Q: The target is an N-acetyltransferase domain-containing protein: MSTLVEDNPAKHRFEILIDDALAGFTAYLARGEVLVFTHTEVDRSFQGKGVGSALMRETLDQIRARGTKVVPQCPFMAAFIDKHPEYADLVADLP

The starting antibody Fv, numbered sequentially along each chain, is: VH: EVQLVQSGAEVKKPGSSVKVSCKASGGTFSNFAISWVRQAPGQGLEWMGVISLYFDMINYAQKFQGRVTITADESTSTAYMELSSLRSEDTAVYYCARAPRPPGAFDSWGQGTLVTVSS VL: NFMLTQPHSVSESPGKTVTISCTRSSGKILYSIVQWYQQRPGSAPTTVIYEDDKRPSGVPDRFSGSIDSSSNSASLTISGLKTEDEADYYCQSLDYSVFEYVFGGGTKLTVL

Computed backbone of the complex, before any changes:
Amino acid sequence: MSTLVEDNPAKHRFEILIDDALAGFTAYLARGEVLVFTHTEVDRSFQGKGVGSALMRETLDQIRARGTKVVPQCPFMAAFIDKHPEYADLVADLP
Amino acid sequence: EVQLVQSGAEVKKPGSSVKVSCKASGGTFSNFAISWVRQAPGQGLEWMGVISLYFDMINYAQKFQGRVTITADESTSTAYMELSSLRSEDTAVYYCARAPRPPGAFDSWGQGTLVTVSS
Amino acid sequence: NFMLTQPHSVSESPGKTVTISCTRSSGKILYSIVQWYQQRPGSAPTTVIYEDDKRPSGVPDRFSGSIDSSSNSASLTISGLKTEDEADYYCQSLDYSVFEYVFGGGTKLTVL
């Protein structure tokens, strides 16, 4: 089983591919200097546990490598970051 | 199209608990995020919490943490909200609502369940 | 933590245009995603705008949404008002700092 997470700028989303099939995505809007993540979908036909978590982890790792910030308007990403505080520094507009 | 049908109105005494059901038809229940939103008489909408079935995640509004329990039974396509230690200010209509994309707008709402708390 | 503030009521005549505001108390509305719901008396809410300015299928194009960074507000605009538009309207956004969905206080629209 191969897993790949990659940005698709034309569709404004990061995609997770499992064995070259689209298994899910997390969508964003570019707003100024940040990416505002709006929603996350994972196709239920892909049974691997942790597909959503793998999508979140790889997306945030790539965002860190690019030096950009996120606004997690997606509740799944917000909850993921809450549980994984090593990504908290990526959140823009912290109080 | 997804339809959400809730259990009937209830009258409860202070200090007791209530459990409201929300049965879904249509769509794929295992992919749903079901939120609970209440509305006291003459008041606005107040979000209580969510169960995100696809991600196996539950989150509660801080105001209700410790008093609310949200569950789901996939075999019956039914979500439940239980509110304990009821007070008169918990008198409200309780709605379940579905987001097809967990952070998105609620595109299907149940008909509402009136819970009256009186002594 | 933030609040969404709406006017308590607005009114306008049939055929005219009304705008309902939704002002975010702290943090940037530009970084928010704003939904709008319509609730007719005795009924559950329904979505009229999602993701700031998008309409669900079946919602007339006379409903529109917008964001204004300078006033830190969202707006719902209803043109060509009809008597069936008389309802309560709520804006809503996610407070990601505490993982809570926040509703505005609601606006009663009267069509006279």

A: All structures and binding effects described here come from computational prediction, not laboratory measurement.

Q: Light-chain Tyr96, in CDR-L3, rests against target Val71, Pro72 and Val91. How should the Y96W variant rank against the starting design?

A: Above it in predicted binding, so it becomes the parent sequence. Tryptophan keeps those contacts and adds target Gln73, probably because its larger ring covers more of this mostly nonpolar patch.

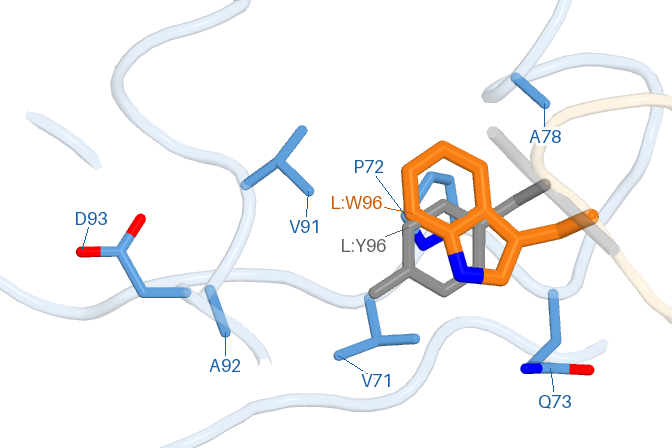
Light-chain Y96W, with the old side chain gray, the new one orange, and target residues including Val71, Pro72, Gln73 and Val91 blue. These views use one predicted model apiece and draw its polar contacts as dashes; the text goes by what most predictions agree on, which may be fewer bonds.

Q: What does light-chain W96D do to binding, putting aspartate on that same patch?

A: It is predicted to weaken binding greatly, and no reliable bound arrangement emerges. A short, charged side chain probably cannot replace a broad ring against valine and proline.

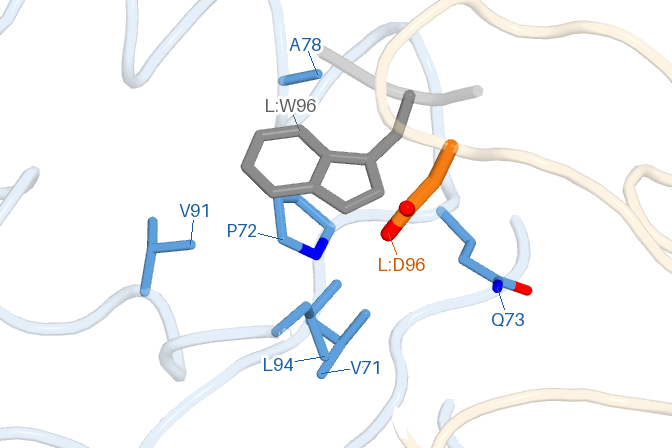
Light-chain W96D with target Val71, Pro72, Gln73 and Val91.

Q: Light-chain Tyr31, in CDR-L1, touches target Val34 and Val71 and makes a backbone hydrogen bond to Gln73. Does Y31K damage the interface?

A: Yes, predicted binding suffers badly. The antibody cannot be placed with confidence, but lysine plausibly brings an unwelcome charge to the valines that the ring covers.

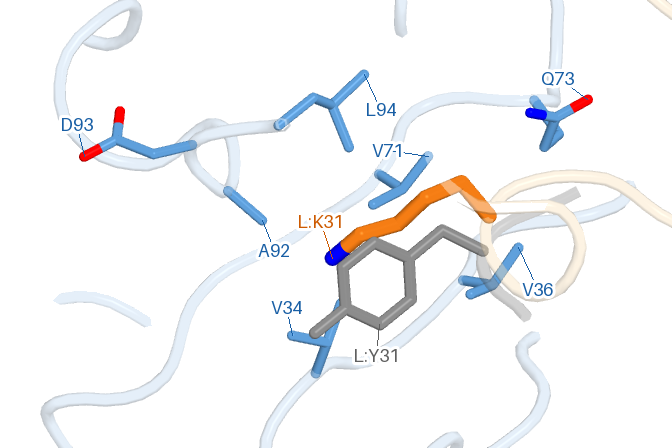
Light-chain Y31K laid onto the parent's pose, with target Val34, Val71 and Gln73.

Q: Heavy-chain Arg101, in CDR-H3, forms a salt bridge with target Glu41. Does R101Y improve complementarity?

A: Yes, modelled binding improves, and the replacement is carried forward. Tyrosine gives up the salt bridge and lies against target His39, which heavy-chain Phe55 also reaches as it leaves target Phe76. Aromatic packing may be worth more on this strand than a charge pair.

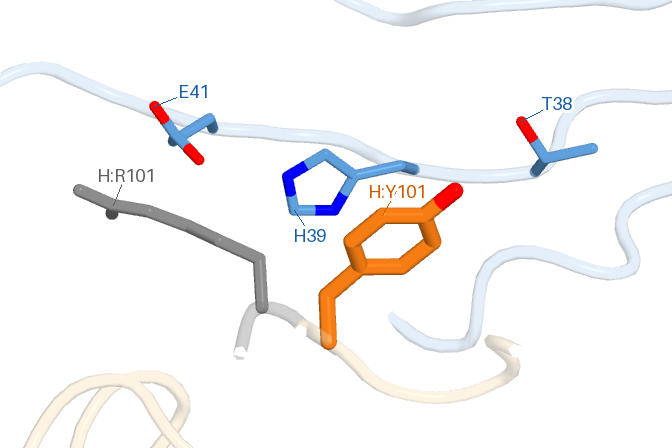
Heavy-chain R101Y with target Thr38, His39 and Glu41.

Q: Light-chain Asp52, in CDR-L2, has a salt bridge to target Arg31. Could D52G weaken the interaction?

A: Yes, a large loss is predicted, with no dependable pose. Glycine removes the arginine's charge partner and may also loosen the loop.

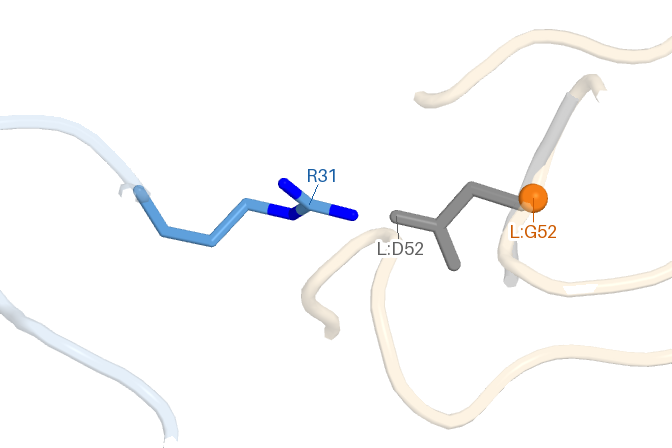
Light-chain D52G laid onto the parent's pose, with target Arg31.

Q: Heavy-chain Phe55, in CDR-H2, now leans on target His39. Say whether F55T raises binding.

A: It doesn't; it lowers predicted binding. Threonine makes no lasting contact with the target, presumably because it lacks the ring's reach.

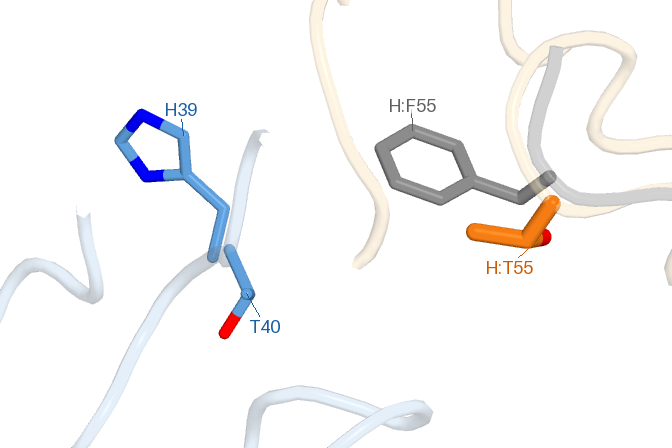
Heavy-chain F55T with target His39 and Thr40.

Q: Light-chain Phe99, in CDR-L3, sits against target Pro75. Where does F99L rank relative to the parent sequence?

A: Below it in predicted binding. Leucine still touches the proline, and contacts elsewhere are both gained and lost, so the cause is unclear. A flat aromatic face may fit proline better than a branched chain does.

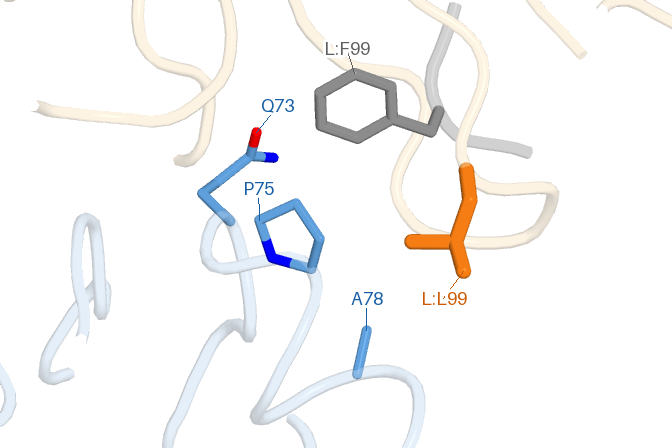
Light-chain F99L with target Gln73, Pro75 and Ala78.

Q: Light-chain Tyr31 now covers target Val34, Val71, Ala92 and Asp93, while light-chain Leu94, in CDR-L3, meets target Gln73. What do Y31T and L94S do together?

A: They sharply weaken computed binding and leave the pose uncertain. Both smaller, polar side chains probably sacrifice packing, though neither can be blamed separately.

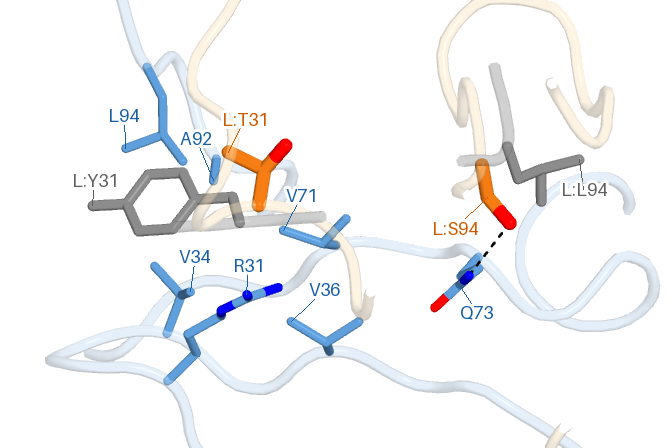
Light-chain Y31T and L94S with target Val34, Val71, Gln73 and Ala92.

Q: Heavy-chain Tyr101 lies against target His39. Does Y101N harm the interface?

A: Yes, binding is expected to suffer. Asparagine still reaches the histidine, but heavy-chain Phe55 moves off it toward target Pro75. The small amide likely offers less packing surface than tyrosine.

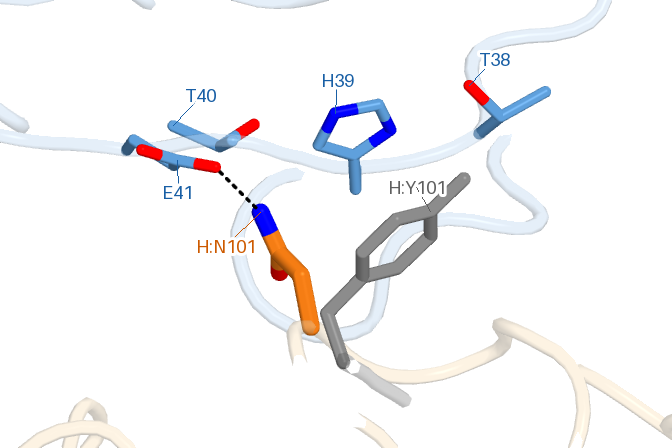
Heavy-chain Y101N with target Thr38, His39, Thr40 and Glu41.

Q: Heavy-chain Pro103, in CDR-H3, touches target Gln73, while light-chain Ser97, in CDR-L3, has no consistent target contact. Do heavy-chain P103Y and light-chain S97T improve the fit?

A: Yes, predicted binding improves, and both join the parent sequence. The new tyrosine meets target Pro75, and the threonine meets target Pro95. Elsewhere, heavy-chain Tyr101 gains target Thr38, light-chain Lys28 gains target Asp93, and light-chain Trp96 gains target Leu94, although heavy-chain Phe55 loses target His39. Wider coverage may explain the gain, which cannot be assigned to either replacement alone.

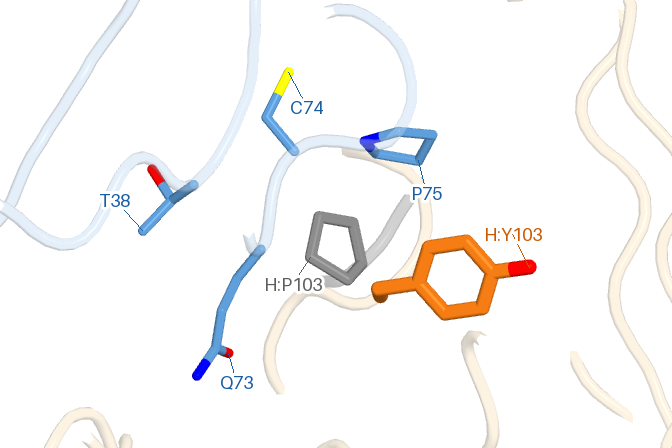
Heavy-chain P103Y with target Thr38, Gln73, Cys74 and Pro75.

Q: Light-chain Leu94 still rests on target Gln73. Could L94W weaken the interaction?

A: Yes, modelled binding falls steeply. Tryptophan touches target Gln73 and Pro75 and hydrogen-bonds to the Gln73 backbone, so its own contacts don't explain the loss. Its bulk may displace neighbours: light-chain Tyr31 loses target Ala92, light-chain Ile33 loses target Val36, and heavy-chain Tyr103 takes over target Thr38 from heavy-chain Tyr101.

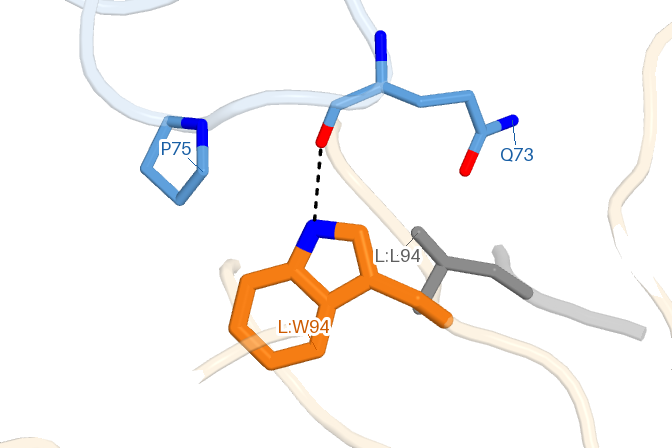
Light-chain L94W with target Gln73 and Pro75.

Q: Light-chain Lys28, in CDR-L1, contacts target Asp93 through packing and a backbone hydrogen bond. Does K28Y raise binding?

A: It doesn't; predicted binding is about flat, so lysine stays. Tyrosine only grazes the aspartate, suggesting that this contact contributes little.

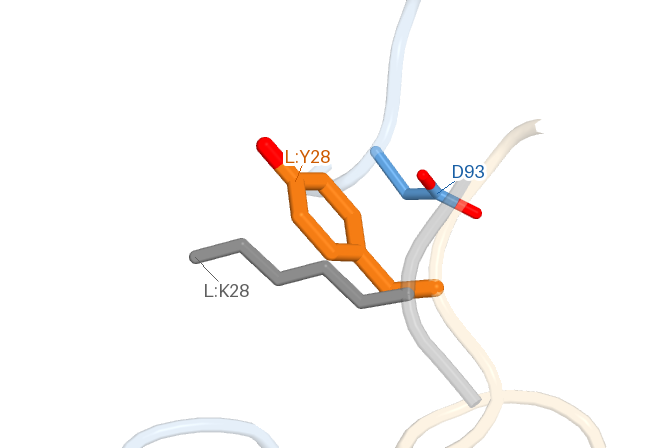
Light-chain K28Y with target Asp93.

Q: Heavy-chain Tyr101 touches target Thr38 and His39, and light-chain Trp96 spans target Val71, Pro72, Gln73, Val91 and Leu94. How does a variant with heavy-chain Y101S and light-chain W96K rank?

A: Far below the parent sequence in predicted binding. Serine keeps only target His39, and lysine only target Val71 and Leu94, while light-chain contacts with target Asp93 are lost. Removing both rings probably thins the packing, but this variant cannot separate their effects.

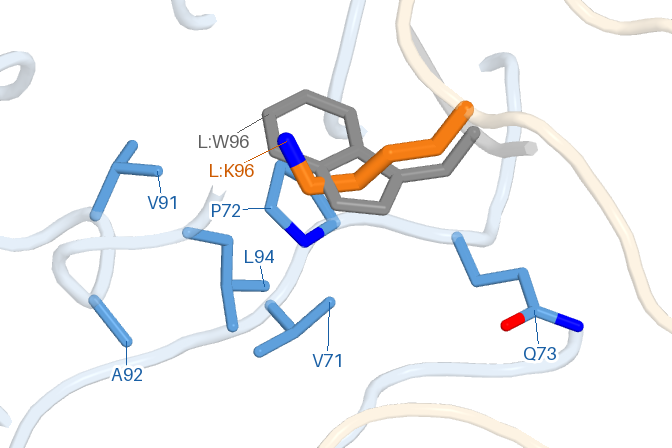
Light-chain W96K with target Val71, Pro72, Gln73, Val91 and Leu94.

Q: What does heavy-chain Y101S do alone, taking the ring away from target Thr38 and His39?

A: It weakens predicted binding, though less than the pair does. Serine again holds only the histidine and, like asparagine, seems too small. The comparison suggests that light-chain W96K adds harm of its own.

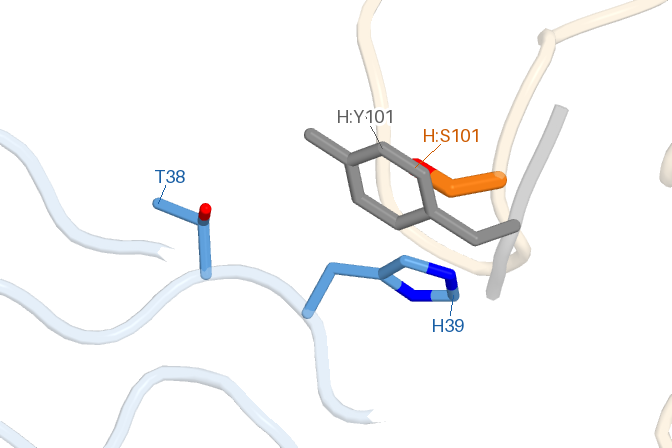
Heavy-chain Y101S with target Thr38 and His39.

Q: Light-chain K28R keeps a positive charge where lysine meets target Asp93. Does it damage the interface?

A: No, binding is expected to hold, and the parent sequence stays. Arginine finds no stable target partner, and light-chain Thr97 loses target Pro95, so both contacts appear dispensable.

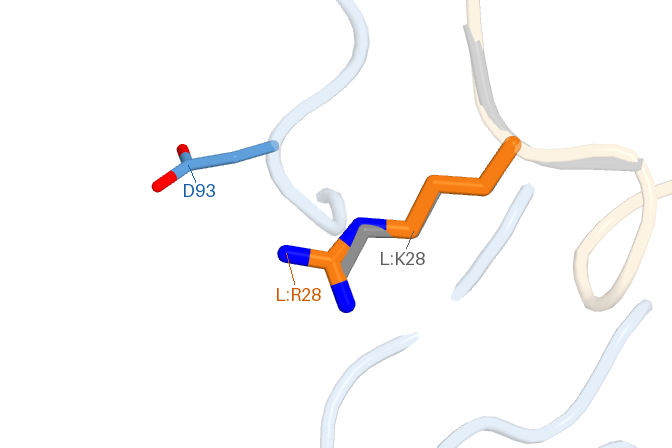
Light-chain K28R with target Asp93.

Q: Heavy-chain Tyr54, in CDR-H2, lies along target Arg44. Does Y54I improve complementarity?

A: No, computed binding is essentially unchanged, and tyrosine is retained. Isoleucine makes no persistent target contact, and light-chain Thr97 again leaves target Pro95. The packing against the arginine is probably a minor part of the interface.

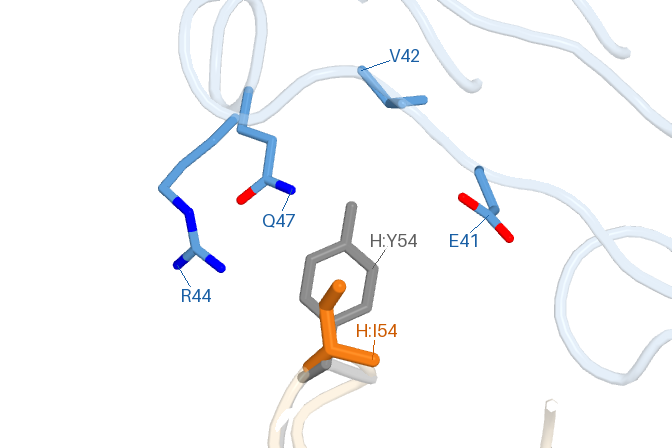
Heavy-chain Y54I with target Glu41, Val42, Arg44 and Gln47.

Q: Heavy-chain Asn31, in CDR-H1, just brushes target Arg44, and light-chain Trp96 covers the patch around target Val71 and Val91. Could heavy-chain N31D with light-chain W96Y weaken the interaction?

A: Unlikely; predicted binding stays similar, and neither is carried forward. Aspartate forms a salt bridge with target Arg44, while tyrosine keeps the tryptophan's contacts except target Val91. The bridge might offset the smaller ring, or both effects might be small here.

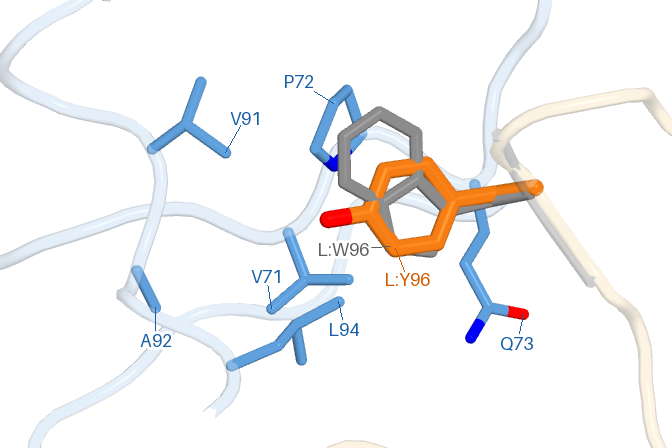
Light-chain W96Y with target Val71, Pro72, Gln73, Val91 and Leu94.

Q: Which design ranks best overall?

A: The one carrying heavy-chain R101Y and P103Y with light-chain Y96W and S97T, which is predicted to bind far better than the start: VH: EVQLVQSGAEVKKPGSSVKVSCKASGGTFSNFAISWVRQAPGQGLEWMGVISLYFDMINYAQKFQGRVTITADESTSTAYMELSSLRSEDTAVYYCARAPYPYGAFDSWGQGTLVTVSS VL: NFMLTQPHSVSESPGKTVTISCTRSSGKILYSIVQWYQQRPGSAPTTVIYEDDKRPSGVPDRFSGSIDSSSNSASLTISGLKTEDEADYYCQSLDWTVFEYVFGGGTKLTVL

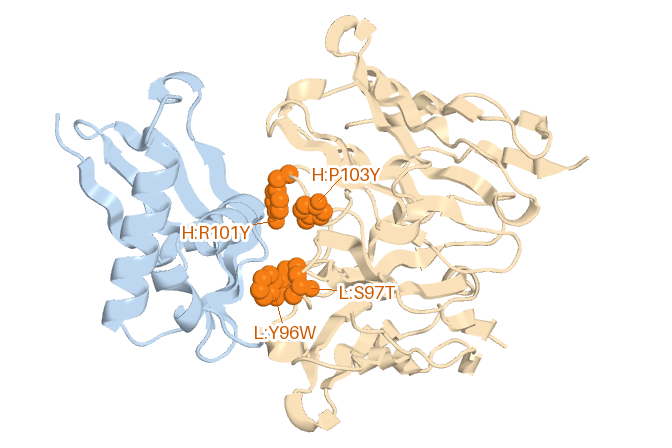
The whole final complex, with the target pale blue, the binder pale orange, and side chains that differ from the start as orange spheres.

Q: What does this target want from a binder?

A: The predictions favor broad aromatic coverage. On the light chain, that means Trp96 on the target's Val71, Pro72 and Val91 patch, Tyr31 over target Val34 and Val71, and Phe99 against target Pro75. They also favor an acidic light-chain Asp52 facing target Arg31, and a medium-sized, nonpolar light-chain Leu94 beside target Gln73.

On the heavy chain, they favor Tyr101 at target Thr38 and His39, and phenylalanine over threonine at position 55. Heavy-chain Tyr103 and light-chain Thr97 are supported only as a pair, while light-chain position 28 and heavy-chain position 54 tolerate the replacements tried.

They argue against putting charge at light-chain positions 31 and 96, trading the key rings for small polar side chains, removing the charge partner of target Arg31, or putting tryptophan at light-chain position 94, despite the contacts it adds.